User: The target is a DUF469 family protein from Pseudomonadota: MLKPVSKPRSRRLRKKLHIDEFQQLGFRIEFKLRPGMTDAQEDNFWDEFILEAIEANQLLFAGSETGFVVPMGSVSATPEHQQRVQTWLKARLEVFSVNIGPLMDAWYPESL

The starting nanobody, numbered sequentially along its chain, is: QVQLVETGGGLVQPGGSLKLSCAASGSIFEFMTMGWYRQAPGKQRELVATMASNGRTNSEDSVKGRFTISRDNAKNTVYLQMNSLKPEDTAVYYCNASLDLGRRYDYWGQGTQVTVSS

Backbone model:
Amino acid sequence: MLKPVSKPRSRRLRKKLHIDEFQQLGFRIEFKLRPGMTDAQEDNFWDEFILEAIEANQLLFAGSETGFVVPMGSVSATPEHQQRVQTWLKARLEVFSVNIGPLMDAWYPESL
Amino acid sequence: QVQLVETGGGLVQPGGSLKLSCAASGSIFEFMTMGWYRQAPGKQRELVATMASNGRTNSEDSVKGRFTISRDNAKNTVYLQMNSLKPEDTAVYYCNASLDLGRRYDYWGQGTQVTVSS
């Protein structure tokens, strides 16, 4: 489904709507934690993930072992963001599989 | 920026029911922890119920058995079914969505008024 673009919109509005030059791309992630972790071990893993893999890279994360990553502000995610998150996860002993999805529109996902 | 819009509030008699809706935007909705909070006049905002992205729910003891949170990811909408309403349930009800496991980034709706009176 295409969006109508019959009129120019102001820069401020385009930024708020995440359209045109302000389209914001993000990506899905999926990973699996090894079974048998205590609650404290899981909490520590998630704290380090959010601080080191996500926020240190100016990213935001929603979800759990299946989730979505989008950058802070209005910029789009990049292949470097995908690589940094993947590299961090693959370096963790707690993680035994990692799948990084393709870049996609975080706000106006077309179904095909 | 997540945009949250609540609907479904109103005036209802004690014992009645209401269903609140909160429409969200964005591909990331299905991954967010969604919640309902309420604030009565002169009181602090308090948690009512939450639903994590994996479907796990939690609710405040005073509403257990009466209020049910649910979500429909295809419609990007979270609901609060409120049954057996009491005057003490009178409040503004707010939808909340959180990122980074609730650490830093919360989004709030504008709120919808629920008034329970005879």

Expert: All structures and binding outcomes here come from computation, not measurement.

User: What happens with glycine in place of Ser27, tyrosine in place of Ile28 and tyrosine in place of Phe31, all in the binder's CDR1?

Expert: This variant is a better predicted binder and becomes the current lead. Tyr31 keeps the phenylalanine's contacts, including target Ala62 and Phe68, and adds a hydrogen bond to target Arg28. Tyr28 stays against Phe68, trading Trp107 for Val70 and Ala106. Gly27 loses the serine's packing but bonds to the target's backbone. The tyrosines may supply the gain, though neither is tested alone.

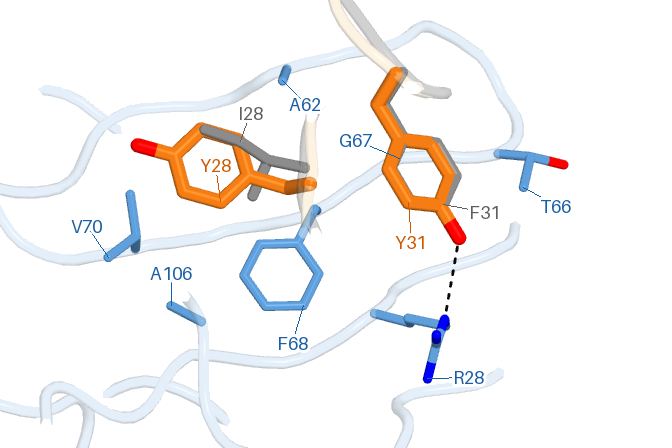
Tyrosines replace Phe31 and Ile28 near target Arg28 and Phe68, with old side chains gray, new ones orange and target residues blue. Only one of the repeated predictions is pictured each time, with dashes for its possible hydrogen bonds; the text goes by what most predictions agree on, which may be fewer bonds.

User: And valine in place of Tyr28, with alanine in place of Asp100 and tyrosine in place of Arg103 in CDR3?

Expert: Predicted affinity is far lower, and no reliable complex emerges. In the lead, Asp100 hydrogen-bonds to the backbone of target Phe61, and Arg103 forms a salt bridge with target Asp47. Neither replacement offers the same chemistry.

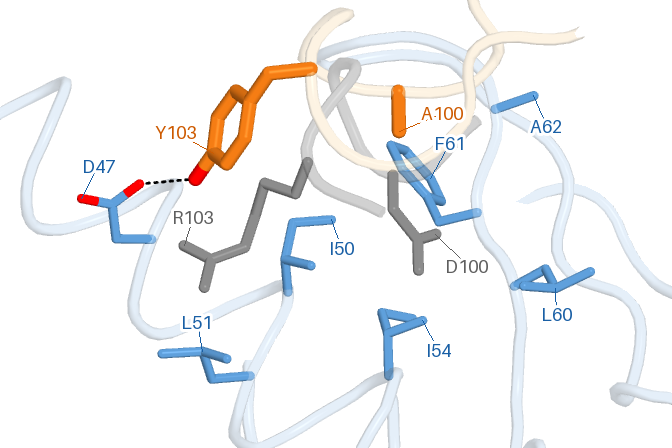
Alanine replaces Asp100 and tyrosine replaces Arg103 near target Asp47 and Phe61.

User: What about isoleucine in place of Tyr28, phenylalanine in place of Tyr31 and serine in place of Asp100?

Expert: It comes out behind in the prediction. Ile28 still meets target Phe68, but Phe31 lacks the hydrogen bond to target Arg28. Ser100 only grazes Phe61, giving up the aspartate's hydrogen bonds and its packing against the target's helix.

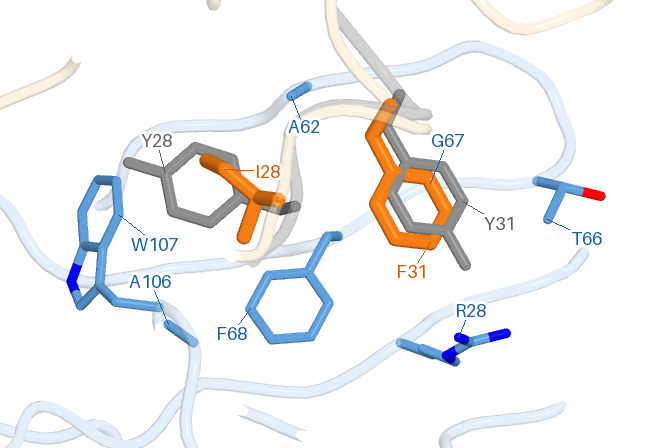
Phenylalanine replaces Tyr31 and isoleucine replaces Tyr28 near target Arg28 and Phe68.

User: How about glutamate in place of Gly26, asparagine in place of Gly27 and tyrosine in place of Asp100?

Expert: The variant is predicted to bind far more weakly, with no trustworthy placement. Both glycines lie by target Ala106 and Trp107, and Asp100 fits against Ile50, Leu60 and Phe61. Crowding is possible at either site.

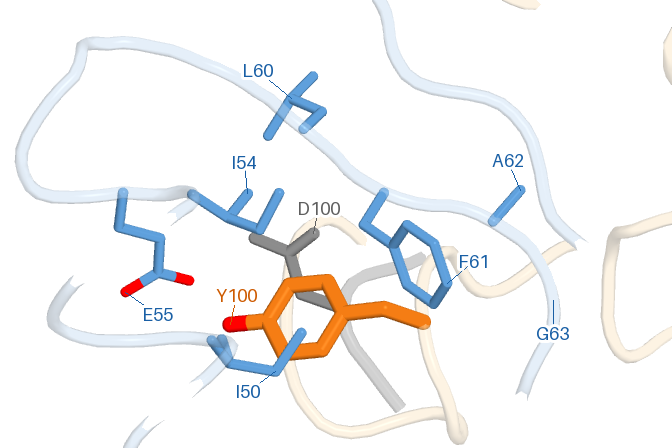
Tyrosine replaces Asp100 near target Ile50 and Phe61, with the variant laid onto the earlier design's pose.

User: Suppose we put glycine in place of Tyr28, lysine in place of Leu101 and lysine in place of Arg104?

Expert: That underperforms badly in silico, leaving the binding mode uncertain. Glycine removes the ring lying on target Phe68, and lysine brings charge where Leu101 meets the hydrophobic Trp46 and Ile50. Arg104 has little contact to lose in this lead.

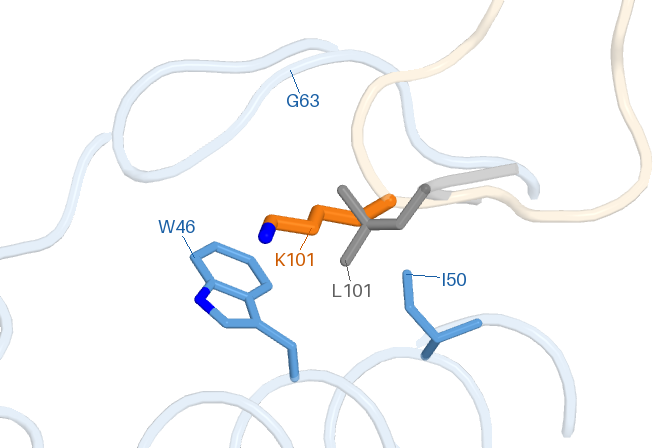
Lysine replaces Leu101 near target Trp46 and Ile50.

User: What comes of asparagine in place of Gly26, serine in place of Gly27 and phenylalanine in place of Leu101?

Expert: Predicted affinity is much higher, and all three mutations enter the current lead. Asn26 now rests on target Trp107. The restored Ser27 hydrogen-bonds to the backbone of Asp105 and Ala106 and packs along that loop to Pro109. Phe101 meets Trp46 and Ile50 as leucine does, perhaps covering them more fully. Their separate shares are unknown.

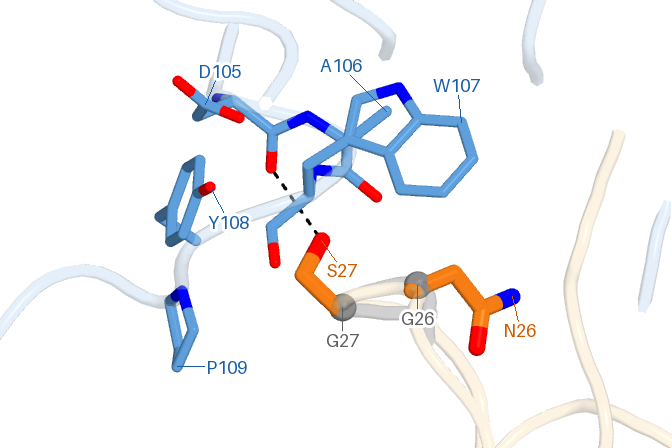
Serine replaces Gly27 and asparagine replaces Gly26 beside target Asp105 through Pro109.

User: Next, valine in place of Tyr31, glycine in place of Asp100 and asparagine in place of Tyr105?

Expert: This is a much poorer predicted binder. Val31 no longer reaches target Arg28 or Phe68, and Gly100 makes no lasting contact. Asn105 merely brushes target Leu60, whereas the tyrosine packs on both Leu60 and Met72. All three smaller residues cover less of the target.

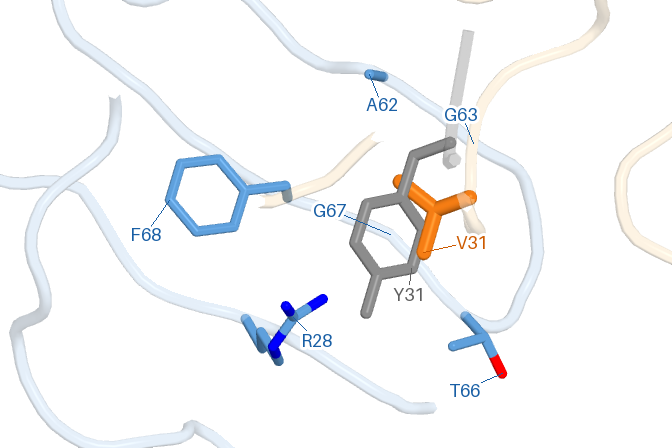
Valine replaces Tyr31 near target Arg28, Ala62 and Phe68.

User: And leucine in place of Met32 with phenylalanine in place of Leu99?

Expert: The pair outperforms in silico and joins the current lead. Phe99, in CDR3, keeps the leucine's contacts with target Leu60 and Ala62 and adds Phe61, plausibly because a broad ring suits this hydrophobic strand. Leu32, like methionine, hardly reaches Ala62. In the binder's framework, Gln1 gains contacts with target Leu60 and Pro71, and Gln3 with Trp107.

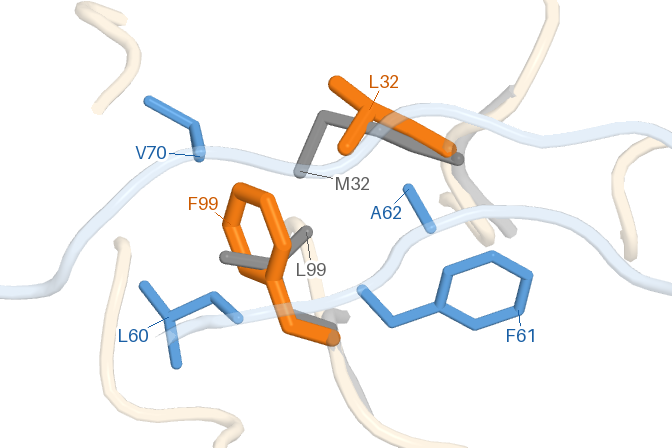
Phenylalanine replaces Leu99 and leucine replaces Met32 near target Leu60, Phe61 and Ala62.

User: What about arginine in place of Ser27 and isoleucine in place of Arg104?

Expert: Predicted affinity is lower. Arg27 loses the serine's side-chain hydrogen bonds and brings positive charge near target Arg28. Ile104 picks up target Leu60 but gives up a salt bridge with Glu55. Either electrostatic change could contribute.

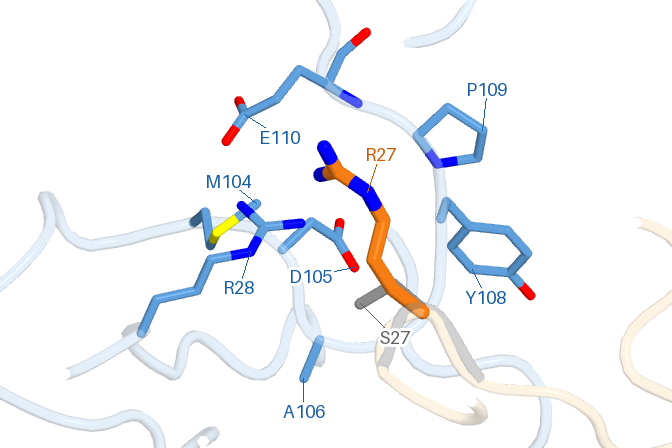
Arginine replaces Ser27 near target Arg28, Asp105 and Ala106.

User: How does threonine in place of Tyr28 fare with leucine in place of Arg103?

Expert: It comes out far behind in the prediction, without a dependable pose. Threonine offers much less surface for target Phe68 and Ala106. Leucine cannot form the salt bridge that Arg103 makes, in this lead, with target Glu55.

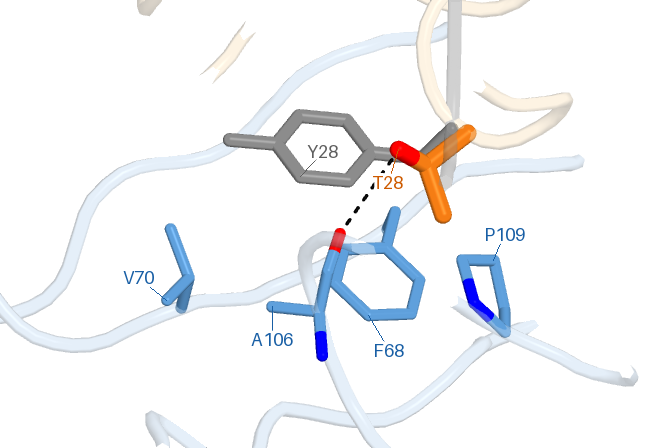
Threonine replaces Tyr28 near target Phe68 and Ala106.

User: And isoleucine in place of Tyr28, valine in place of Phe99 and leucine in place of Arg103?

Expert: Binding is predicted to be far weaker, and the complex is again uncertain. The mutations remove the rings against target Phe68 and Leu60, plus a charge paired with Glu55. Hydrophobic character alone seems insufficient across these positions.

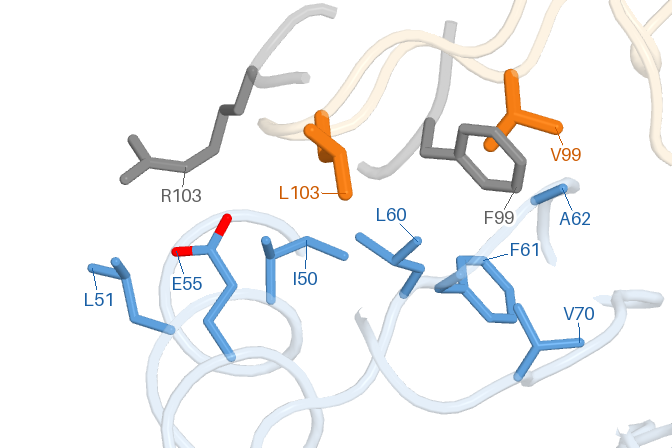
Valine replaces Phe99 and leucine replaces Arg103 near target Glu55, Leu60 and Phe61.

User: What of tryptophan in place of Tyr28, with asparagine in place of Ser53 in CDR2?

Expert: The result is a much poorer predicted binder. Trp28 keeps target Phe68 and Ala106 and adds Val70, while Asn53 presses closer to Gly63. However, binder Gln1 loses Leu60 and Pro71, and Ser27 stops packing on Ala106. The larger residues may displace their neighbors, though the contacts leave the cause unclear.

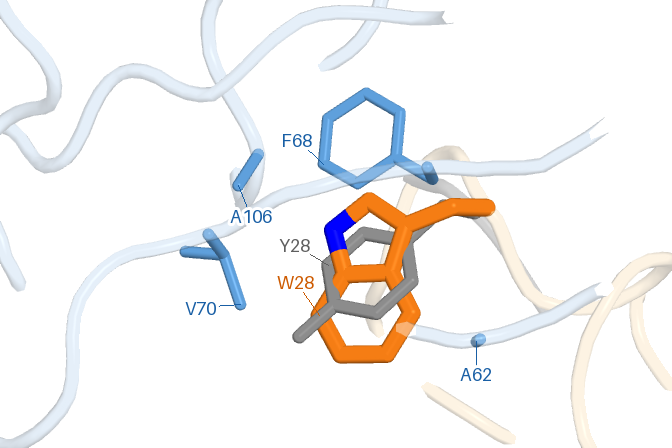
Tryptophan replaces Tyr28 near target Phe68, Val70 and Ala106.

User: Consider alanine in place of Tyr31, proline in place of Asp100 and arginine in place of Tyr107.

Expert: Predicted affinity is far lower. Of the tyrosine's broad packing, Ala31 retains only target Ala62. Pro100, which has no backbone NH to donate, loses the hydrogen bonds to target Phe61. Arg107 makes no persistent contact, though binder Tyr107 itself only skims target Leu60.

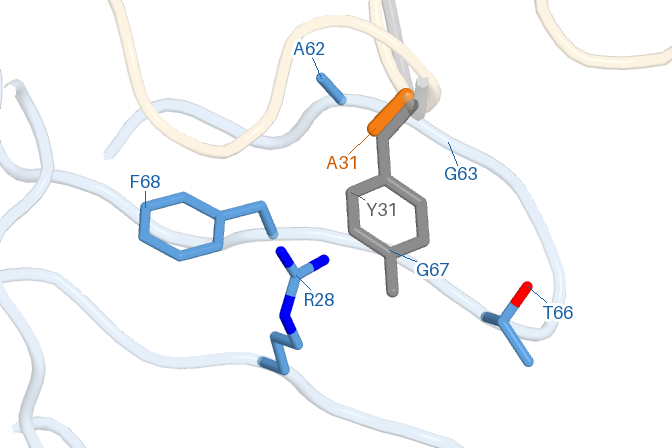
Alanine replaces Tyr31 near target Arg28, Ala62 and Phe68.

User: What happens with asparagine in place of Ser27, tryptophan in place of Phe99 and glutamate in place of Asp100?

Expert: The variant underperforms by a wide margin in silico. Asn27 keeps some of the serine's bonds to the target loop, and Trp99 adds target Val70. Glu100, however, loses Phe61 and only brushes Gly63 and Ser64, suggesting that an acid one carbon longer fits poorly.

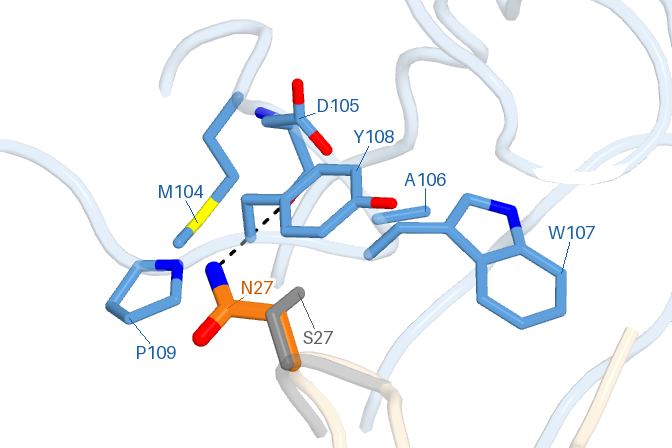
Asparagine replaces Ser27 beside target Asp105 through Pro109.

User: And valine in place of Ser27, glutamate in place of Asp100 and histidine in place of Arg103?

Expert: This one is predicted to bind much more weakly. Val27 packs more widely, reaching target Phe68 and Trp107, but has no hydroxyl for hydrogen bonding. Neither Glu100 nor His103 holds a contact, and binder Phe101 loses target Phe61, so CDR3 appears to loosen.

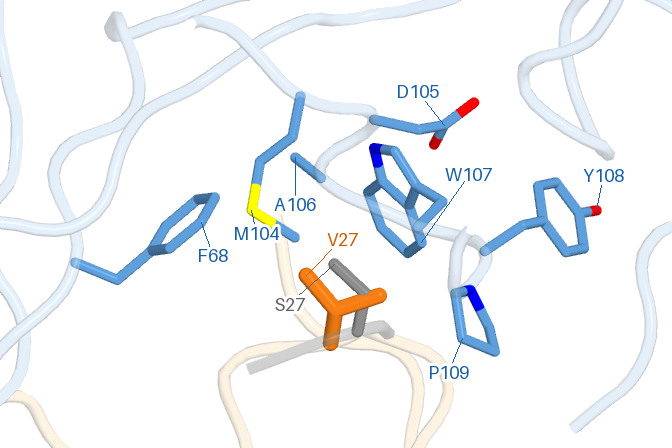
Valine replaces Ser27 near target Phe68, Asp105 and Ala106.

User: How about isoleucine in place of Tyr28, phenylalanine in place of Tyr31 and leucine in place of Ser53?

Expert: It comes out well behind in the prediction. The binder shifts: Ile28 adds target Trp107 and Leu53 packs on Gly63, but Phe31 slips off Gly67 and Phe68. Binder Gln1 also loses its hydrogen bonds to target Pro71 and Gly73. The new packing apparently does not compensate.

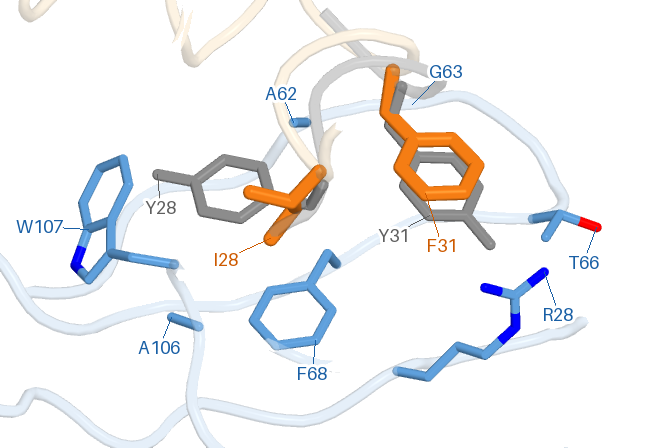
Phenylalanine replaces Tyr31 and isoleucine replaces Tyr28 near target Arg28, Phe68 and Trp107.

User: What about tyrosine in place of Asn26, methionine in place of Tyr31 and leucine in place of Phe99?

Expert: Predicted affinity is much lower, with no credible arrangement of the complex. Flexible side chains replace two rings that flank target Ala62, possibly weakening that packing. Position 26, only lightly touching target Ala106 and Trp107 in the lead, also gains bulk.

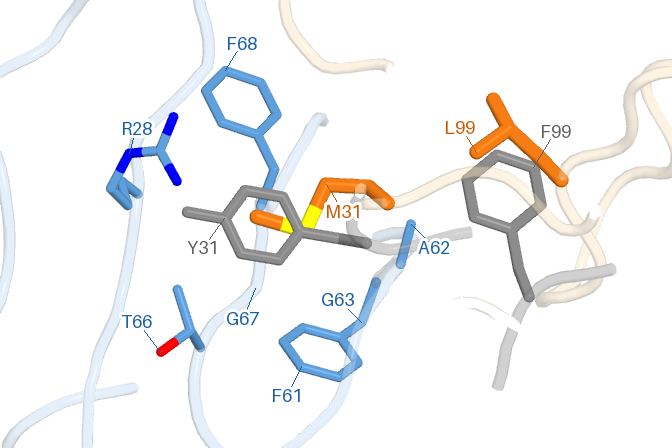
Methionine replaces Tyr31 and leucine replaces Phe99 near target Phe61, Ala62 and Phe68.

User: And just isoleucine in place of Tyr28 with phenylalanine in place of Tyr31?

Expert: That makes a far poorer predicted binder. Both residues keep the tyrosines' target partners, and Tyr31 has no hydrogen bond to target Arg28 in this lead, so local contacts do not explain the drop. Binder Gln1 does lose Leu60, Pro71 and Gly73. The tyrosines matter as a pair, perhaps by setting how the binder sits.

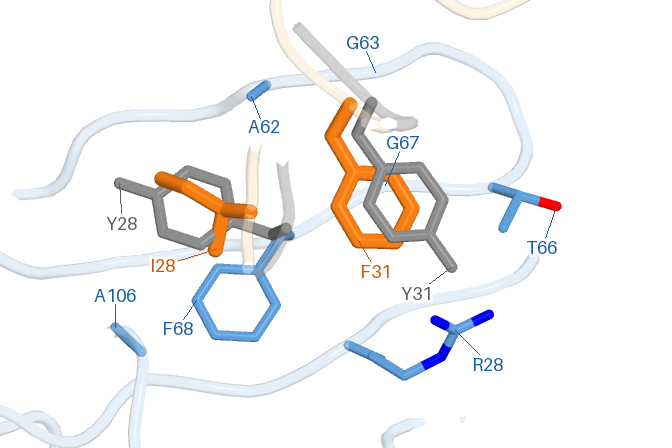
Phenylalanine replaces Tyr31 and isoleucine replaces Tyr28 near target Ala62, Phe68 and Ala106.

User: What if isoleucine in place of Tyr28 and phenylalanine in place of Tyr31 come with proline in place of Phe101?

Expert: The variant is predicted to bind far more weakly than the current lead. Pro101 abandons target Trp46, Ile50 and Phe61, Ile28 keeps only Phe68, and Phe31 retains the tyrosine's contacts. Because the CDR1 pair is already costly, the proline's own effect is uncertain.

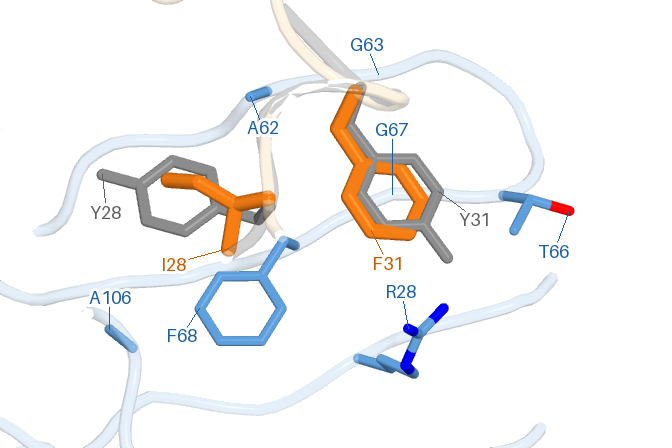
Phenylalanine replaces Tyr31 and isoleucine replaces Tyr28 beside target Arg28, Ala62 and Phe68.

User: Which design is best overall?

Expert: The current lead, carrying Asn26, Tyr28, Tyr31, Leu32, Phe99 and Phe101, has a confidently modelled interface and far higher predicted affinity than the start: QVQLVETGGGLVQPGGSLKLSCAASNSYFEYLTMGWYRQAPGKQRELVATMASNGRTNSEDSVKGRFTISRDNAKNTVYLQMNSLKPEDTAVYYCNASFDFGRRYDYWGQGTQVTVSS

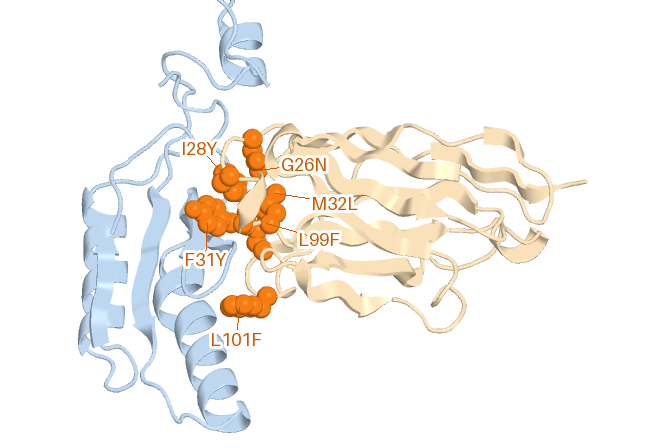
The final complex shows the target in pale blue and the binder in pale orange, with side chains that differ from the start as orange spheres.

User: What does this target want from a binder?

Expert: The predictions favor aromatic rings over its hydrophobic strands and helix: Tyr28 on target Phe68, Tyr31 spanning Arg28, Ala62 and Phe68, Phe99 on Leu60 through Ala62, and Phe101 on Trp46 and Ile50.

They also favor short polar residues that bond to the target's backbone: Ser27 at Asp105 and Ala106, and Asp100 at Phe61, despite the like charge of nearby Glu55. Binder Arg103 and Arg104 pair with that glutamate, while Gln1 and Gln3 add framework contacts.

Since mutations always come in groups, individual preferences are inferences. With that caveat, the predictions argue against replacing Asp100, even with glutamate, shrinking the rings, enlarging positions 28 or 99 to tryptophan, placing positive charge at 27 or 101, or removing the arginines facing Glu55.